Researcher: The starting design is a 79-residue minibinder against GlbO, a group 2 truncated hemoglobin from Actinomycetes.

Target: MSSGEQTATSFYEAVGGAETFRRLVAAFYREVAADEILRPLYPEEDLGPAERRLRMFLEQYWGGPRTYSDERGHPRLRMRHMPFKVGPLERDAWLRCMRIAVAELEPEVLDDEHRKALLDYLEMAAHSLMNSPI

Starting binder: SKEEEMEELIEKIEDLISEIMDAAQNGDYDKLRELMQQLKEALSEFFEKFPDYAMDGFDLLQMAMLALVAGYQKLAQSQ

How does it sit?

Modeller: All structures and outcomes here are predictions, not measurements, and real binding may differ. The binder engages mainly through helices 1 and 3. On helix 3, Phe58 fills a hydrophobic pocket around target Leu41, Tyr42 and Trp94, while Leu66 lies against target Phe57, Tyr121 and Ala125. Helix 1 meets target Phe57 and Tyr68 and forms salt bridges with target Arg66 and Arg76.

Researcher: How does the first candidate do, with Ala54Thr, Asp56Gly, Asp59Glu and Met63Phe?

Modeller: The calculation favors it, making it the best design so far. In the binder's loop, Thr54 gains a hydrogen bond to the backbone of target Met82. On helix 3, the longer Glu59 keeps the salt bridge to target Arg53 and reaches target Ala50, while Phe63 adds target Arg53 to methionine's contacts. No substitution can be credited alone.

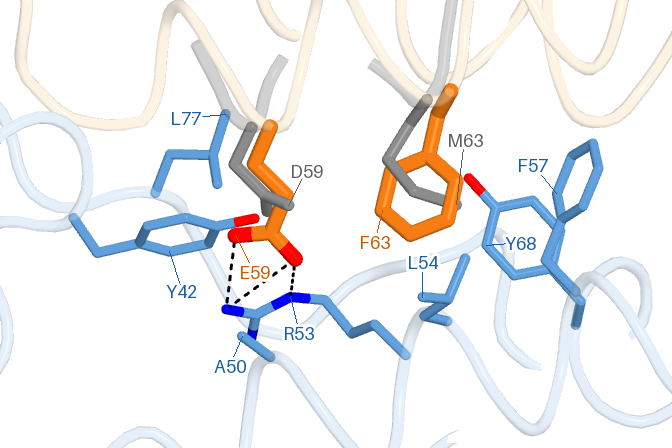
Met63Phe and Asp59Glu near target Arg53 and Phe57, with old side chains gray, new ones orange and target residues blue. Here and below, any dashes link polar atoms that lie close in one sampled model; some don't hold up in repeat predictions, and the text doesn't count them.

Researcher: From there, what about Met55Ser, Phe58Met, Leu60Val and Leu61His?

Modeller: It comes out about level and is not kept. Binder Ser55 and Val60 lose their predecessors' contacts, and Met58 stays in the pocket without reaching target Leu38. Binder His61 adds a hydrogen bond to the backbone of target Leu129, perhaps compensating.

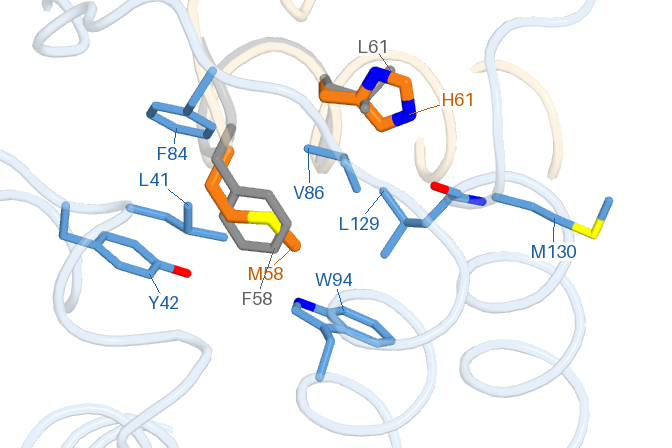
Phe58Met and Leu61His with target Tyr42, Val86, Trp94 and Leu129.

Researcher: And Asp15Ser, Thr54Gly, Gly56Asp and Leu61Tyr?

Modeller: That candidate is strongly disfavored and dropped. Binder Gly54 still bonds to target Met82 but loses threonine's packing, the bulkier Tyr61 reaches target Ala126 and Met130, and the binder shifts. A looser loop or crowding could be responsible.

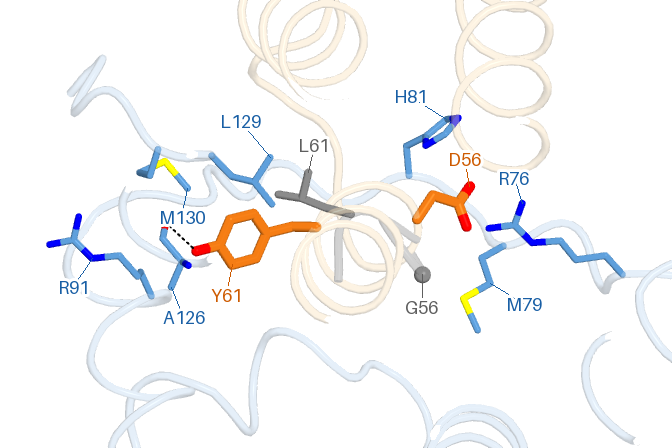
Leu61Tyr and Gly56Asp with target Arg76, Met79, Ala126 and Met130.

Researcher: What happens with Met55Pro and Ala70Gly?

Modeller: The pair is favored and becomes the best design so far. Binder Pro55 gives up most of methionine's contacts, though it may stiffen the loop. On helix 3, Gly70 replaces alanine's packing against target Tyr61 with a backbone hydrogen bond, possibly by allowing a closer approach.

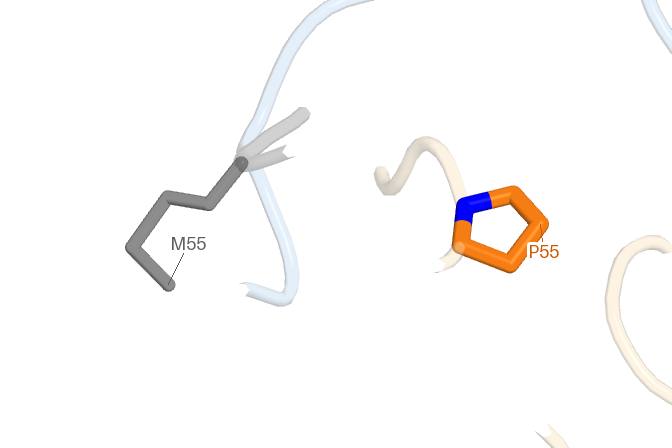
Met55Pro, with the old binder laid onto the new pose and no target residue near enough to draw.

Researcher: How about Asn26Glu, Pro51Trp, Thr54Trp and Gly70Ile?

Modeller: The calculation heavily disfavors them, so none is kept. Binder Trp51 reaches target Ile134, but Trp54 loses the hydrogen bonds to target Met82 and Phe84, and Ile70 loses the one to target Tyr61. Added bulk seems a poor replacement for those bonds.

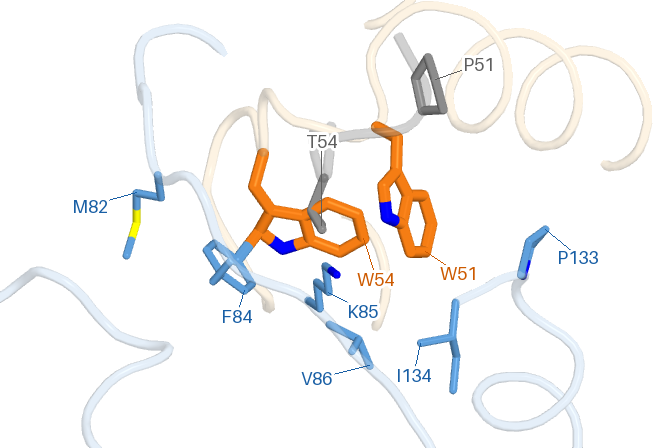
Thr54Trp and Pro51Trp with target Met82, Phe84 and Ile134.

Researcher: What do Leu61Pro and Leu66Glu do?

Modeller: They are disfavored by a wide margin and discarded. Binder Pro61 loses target Val86 and may distort helix 3. Binder Glu66 loses target Ala125 and brings a charge into hydrophobic surroundings, which is probably costly.

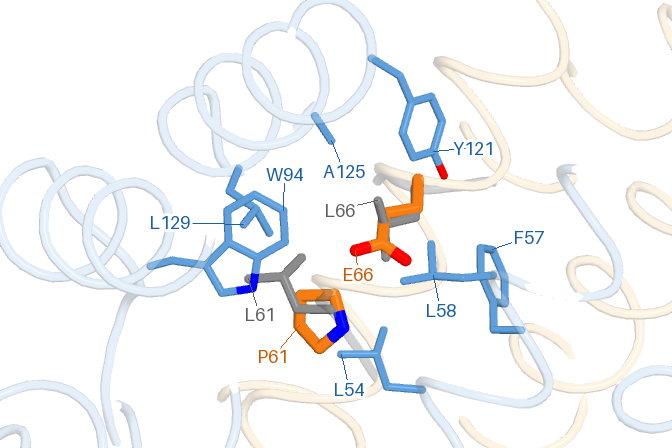
Leu66Glu and Leu61Pro with target Phe57, Tyr121, Ala125 and Leu129.

Researcher: And Glu59Asp with Gly70Phe?

Modeller: This candidate is sharply disfavored and set aside. The shorter binder Asp59 loses the salt bridge to target Arg53. Binder Phe70 rests against target Tyr61 without glycine's backbone hydrogen bond.

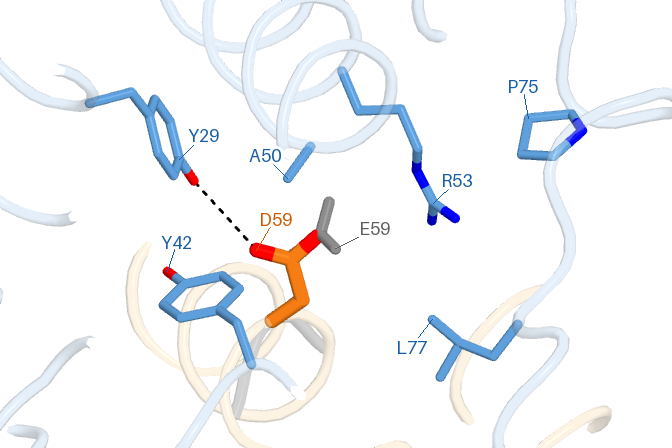
Glu59Asp with target Tyr29, Tyr42, Ala50 and Arg53.

Researcher: How do Gln25Trp and Ala67Tyr fare?

Modeller: The calculation strongly disfavors them, and neither is kept. On helix 1, Trp25 stays against target Arg66 but loses glutamine's hydrogen bonds to target Gln60 and Gly64. On helix 3, Tyr67 reaches target Tyr68 while binder Ile17 loses it, which suggests crowding.

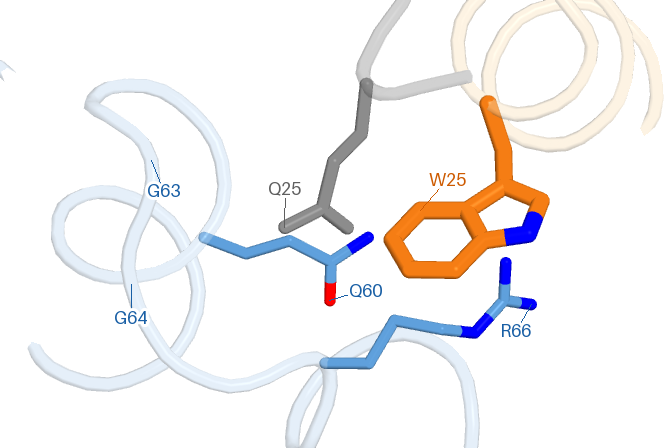
Gln25Trp with target Gln60, Gly64 and Arg66.

Researcher: What about Glu59Asp with Gly70Met?

Modeller: It is disfavored and not carried forward. Binder Asp59 holds the bridge to target Arg53 here but loses target Ala50, and Met70 loses the hydrogen bond to target Tyr61. Only position 70 separates this from the Gly70Phe candidate, so the smaller setback suggests flexible methionine is easier to accommodate than a rigid ring.

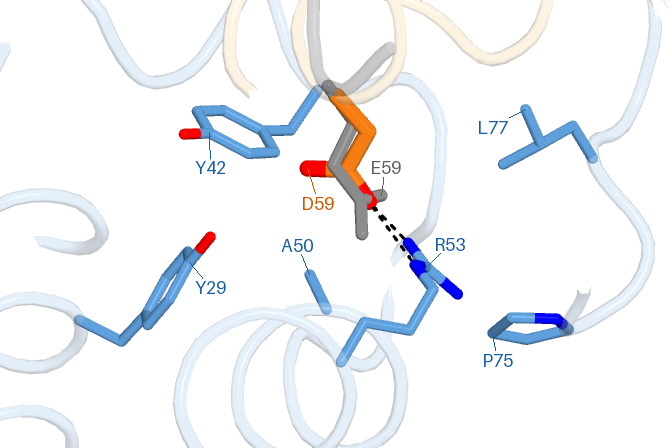
Glu59Asp with target Ala50, Arg53 and Leu77.

Researcher: And Glu14Asp, Gln25Met, Leu60Gln and Phe63Leu?

Modeller: The calculation has no clear preference, so the best design so far stands. On helix 1, Asp14 gains a salt bridge to target Arg76, while Met25 loses glutamine's hydrogen bonds. Binder Leu63 retains only target Phe57, and binder Gln60 makes no lasting contact. Gains and losses may cancel.

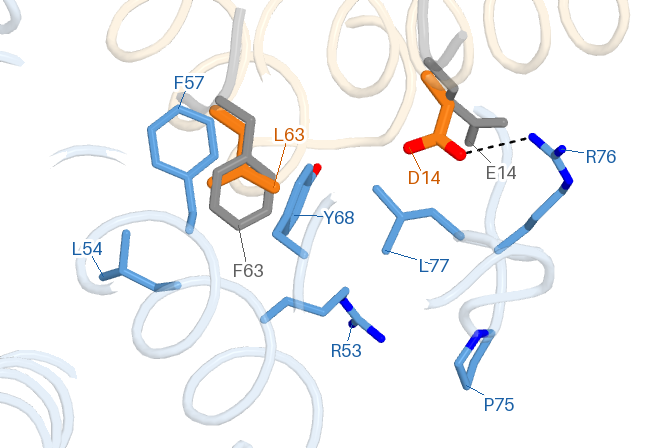
Phe63Leu and Glu14Asp with target Phe57, Tyr68 and Arg76.

Researcher: What comes of Ile10Val, Asn26Ile, Thr54Lys and Phe58Glu?

Modeller: They are heavily disfavored and dropped. Binder Glu58 puts a charge in the hydrophobic pocket and loses target Leu38, Tyr42, Val86 and Trp94. That is a plausible cause, but binder Lys54 also loses threonine's hydrogen bonds, and Val10 loses target Arg80 and His81.

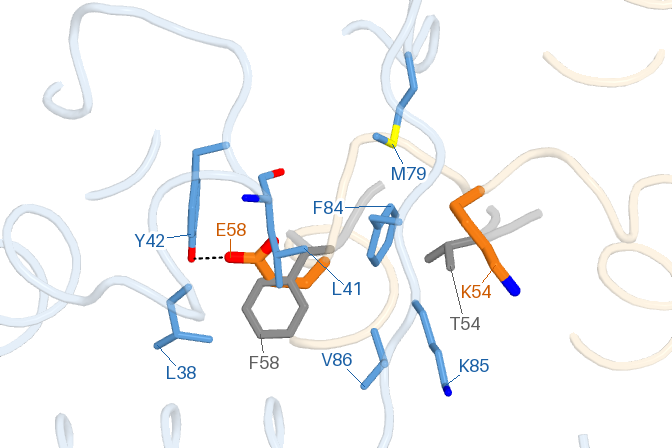
Phe58Glu and Thr54Lys with target Leu38, Leu41, Tyr42 and Phe84.

Researcher: How about Lys40Ile and Leu66Tyr?

Modeller: The pair is strongly disfavored and left behind. Position 40, on helix 2, has no stable target contact either way. Binder Tyr66 adds target Trp94 and Leu122, so its own contacts don't explain the result. Binder Ala67 loses target Phe57, hinting that the ring may be too large.

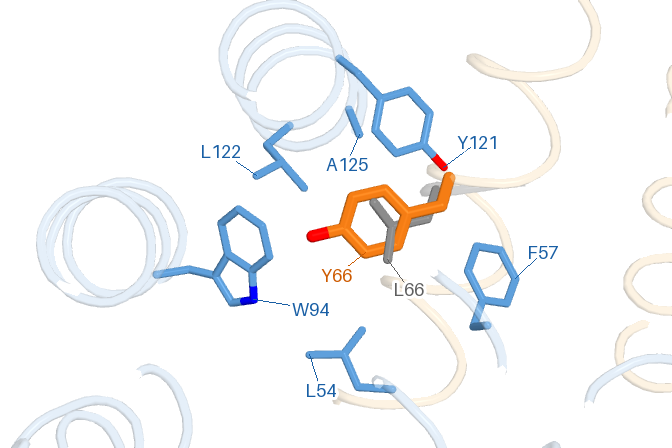
Leu66Tyr with target Phe57, Trp94, Tyr121 and Leu122.

Researcher: And Asp22Glu with Glu59Ile?

Modeller: The calculation disfavors this by a large margin, so it is not kept. On helix 1, Glu22 preserves the salt bridge to target Arg66 but loses a hydrogen bond to target Ser69. Binder Ile59 meets target Tyr42 but cannot pair with target Arg53, perhaps the greater cost.

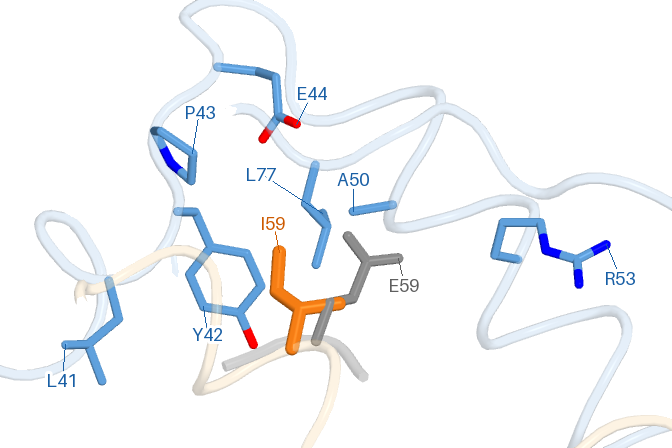
Glu59Ile with target Tyr42, Glu44, Ala50 and Arg53.

Researcher: What do Gln25Asn and Gln73Arg do?

Modeller: They are neither favored nor disfavored, and are not adopted. Binder Asn25 lies against target Gln60 and Arg66, and Arg73, on helix 3, stays against target Tyr121. Both lose glutamine's hydrogen bonds, which therefore appear dispensable.

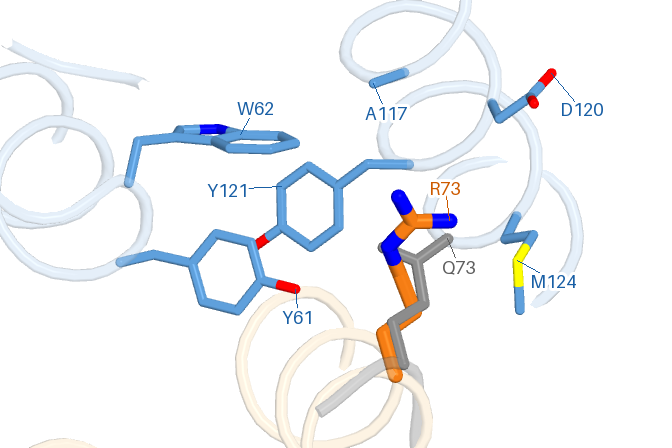
Gln73Arg with target Tyr61, Asp120 and Tyr121.

Researcher: How do Met21Leu and Gln73Met fare?

Modeller: This candidate is favored by the calculation and becomes the best design so far. On helix 1, Leu21 keeps methionine's packing partners, including target Phe57, Tyr61 and Tyr68, though a backbone hydrogen bond goes. Binder Met73 trades a hydrogen bond to target Tyr61 for contact with target Met124, a patch that may suit a nonpolar chain. Either substitution could be responsible.

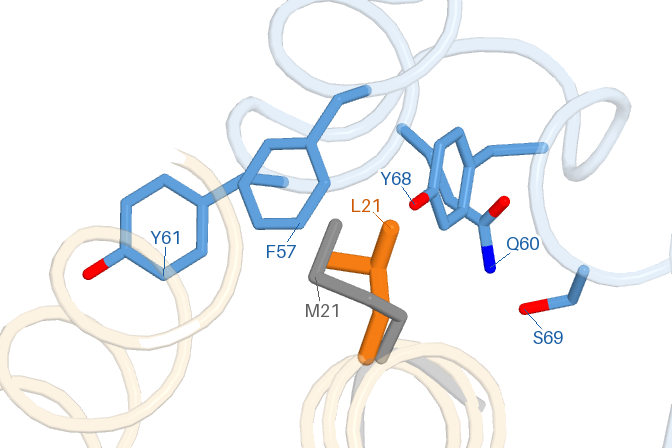
Met21Leu with target Phe57, Gln60, Tyr61 and Tyr68.

Researcher: And Glu11Asp, Phe47Ser, Glu59Ser and Leu66Gln?

Modeller: They are strongly disfavored and discarded. Binder Ser59 loses the bridge to target Arg53, and polar Gln66 loses target Ala125. On helix 2, Ser47 gains target Pro133 and Ile134, though removing phenylalanine might weaken the binder's fold. Binder position 11 has no lasting contact either way.

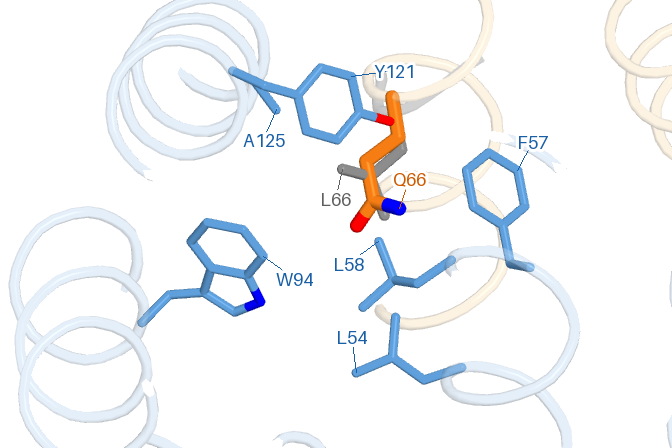
Leu66Gln with target Phe57, Tyr121 and Ala125.

Researcher: Which design is best overall?

Modeller: The one carrying Met21Leu, Ala54Thr, Met55Pro, Asp56Gly, Asp59Glu, Met63Phe, Ala70Gly and Gln73Met. The calculation strongly favors it over the start, and its interface is predicted with confidence.

Final binder: SKEEEMEELIEKIEDLISEILDAAQNGDYDKLRELMQQLKEALSEFFEKFPDYTPGGFELLQFAMLALVGGYMKLAQSQ

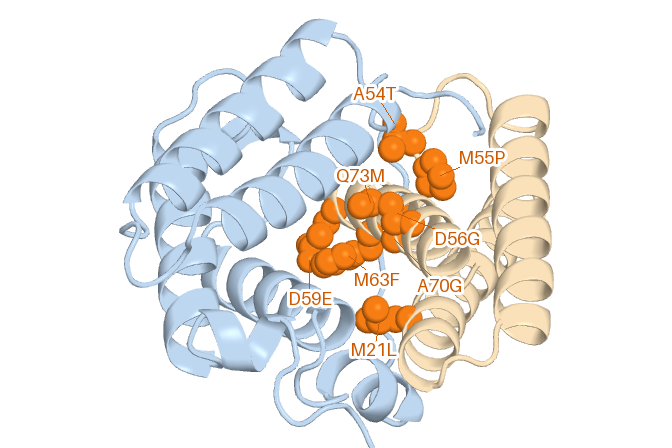
The final complex, with the target pale blue, the binder pale orange and side chains that differ from the start as orange spheres.

Researcher: So what does this target want from a binder?

Modeller: Substitutions came in groups, so preferences at single positions are inferences. The predictions favor a closely fitting, largely hydrophobic face on helix 3: phenylalanine at binder position 58, although methionine seems tolerated, leucine at 66, and a nonpolar residue at 63. They favor glutamate at 59 to reach target Arg53, and small residues at 67 and 70, with glycine beside target Tyr61.

Around that core, they favor binder Leu21 among the target's aromatics, Met73 against target Tyr121 and Met124, and a loop with Thr54, Pro55 and Gly56 that hydrogen-bonds to the target's backbone between Arg80 and Phe84.

They disfavor candidates with a charge at binder position 58, polar or oversized residues at 66, shorter or uncharged ones at 59, bulk at 67 or 70, a replacement for Thr54, or proline within helix 3.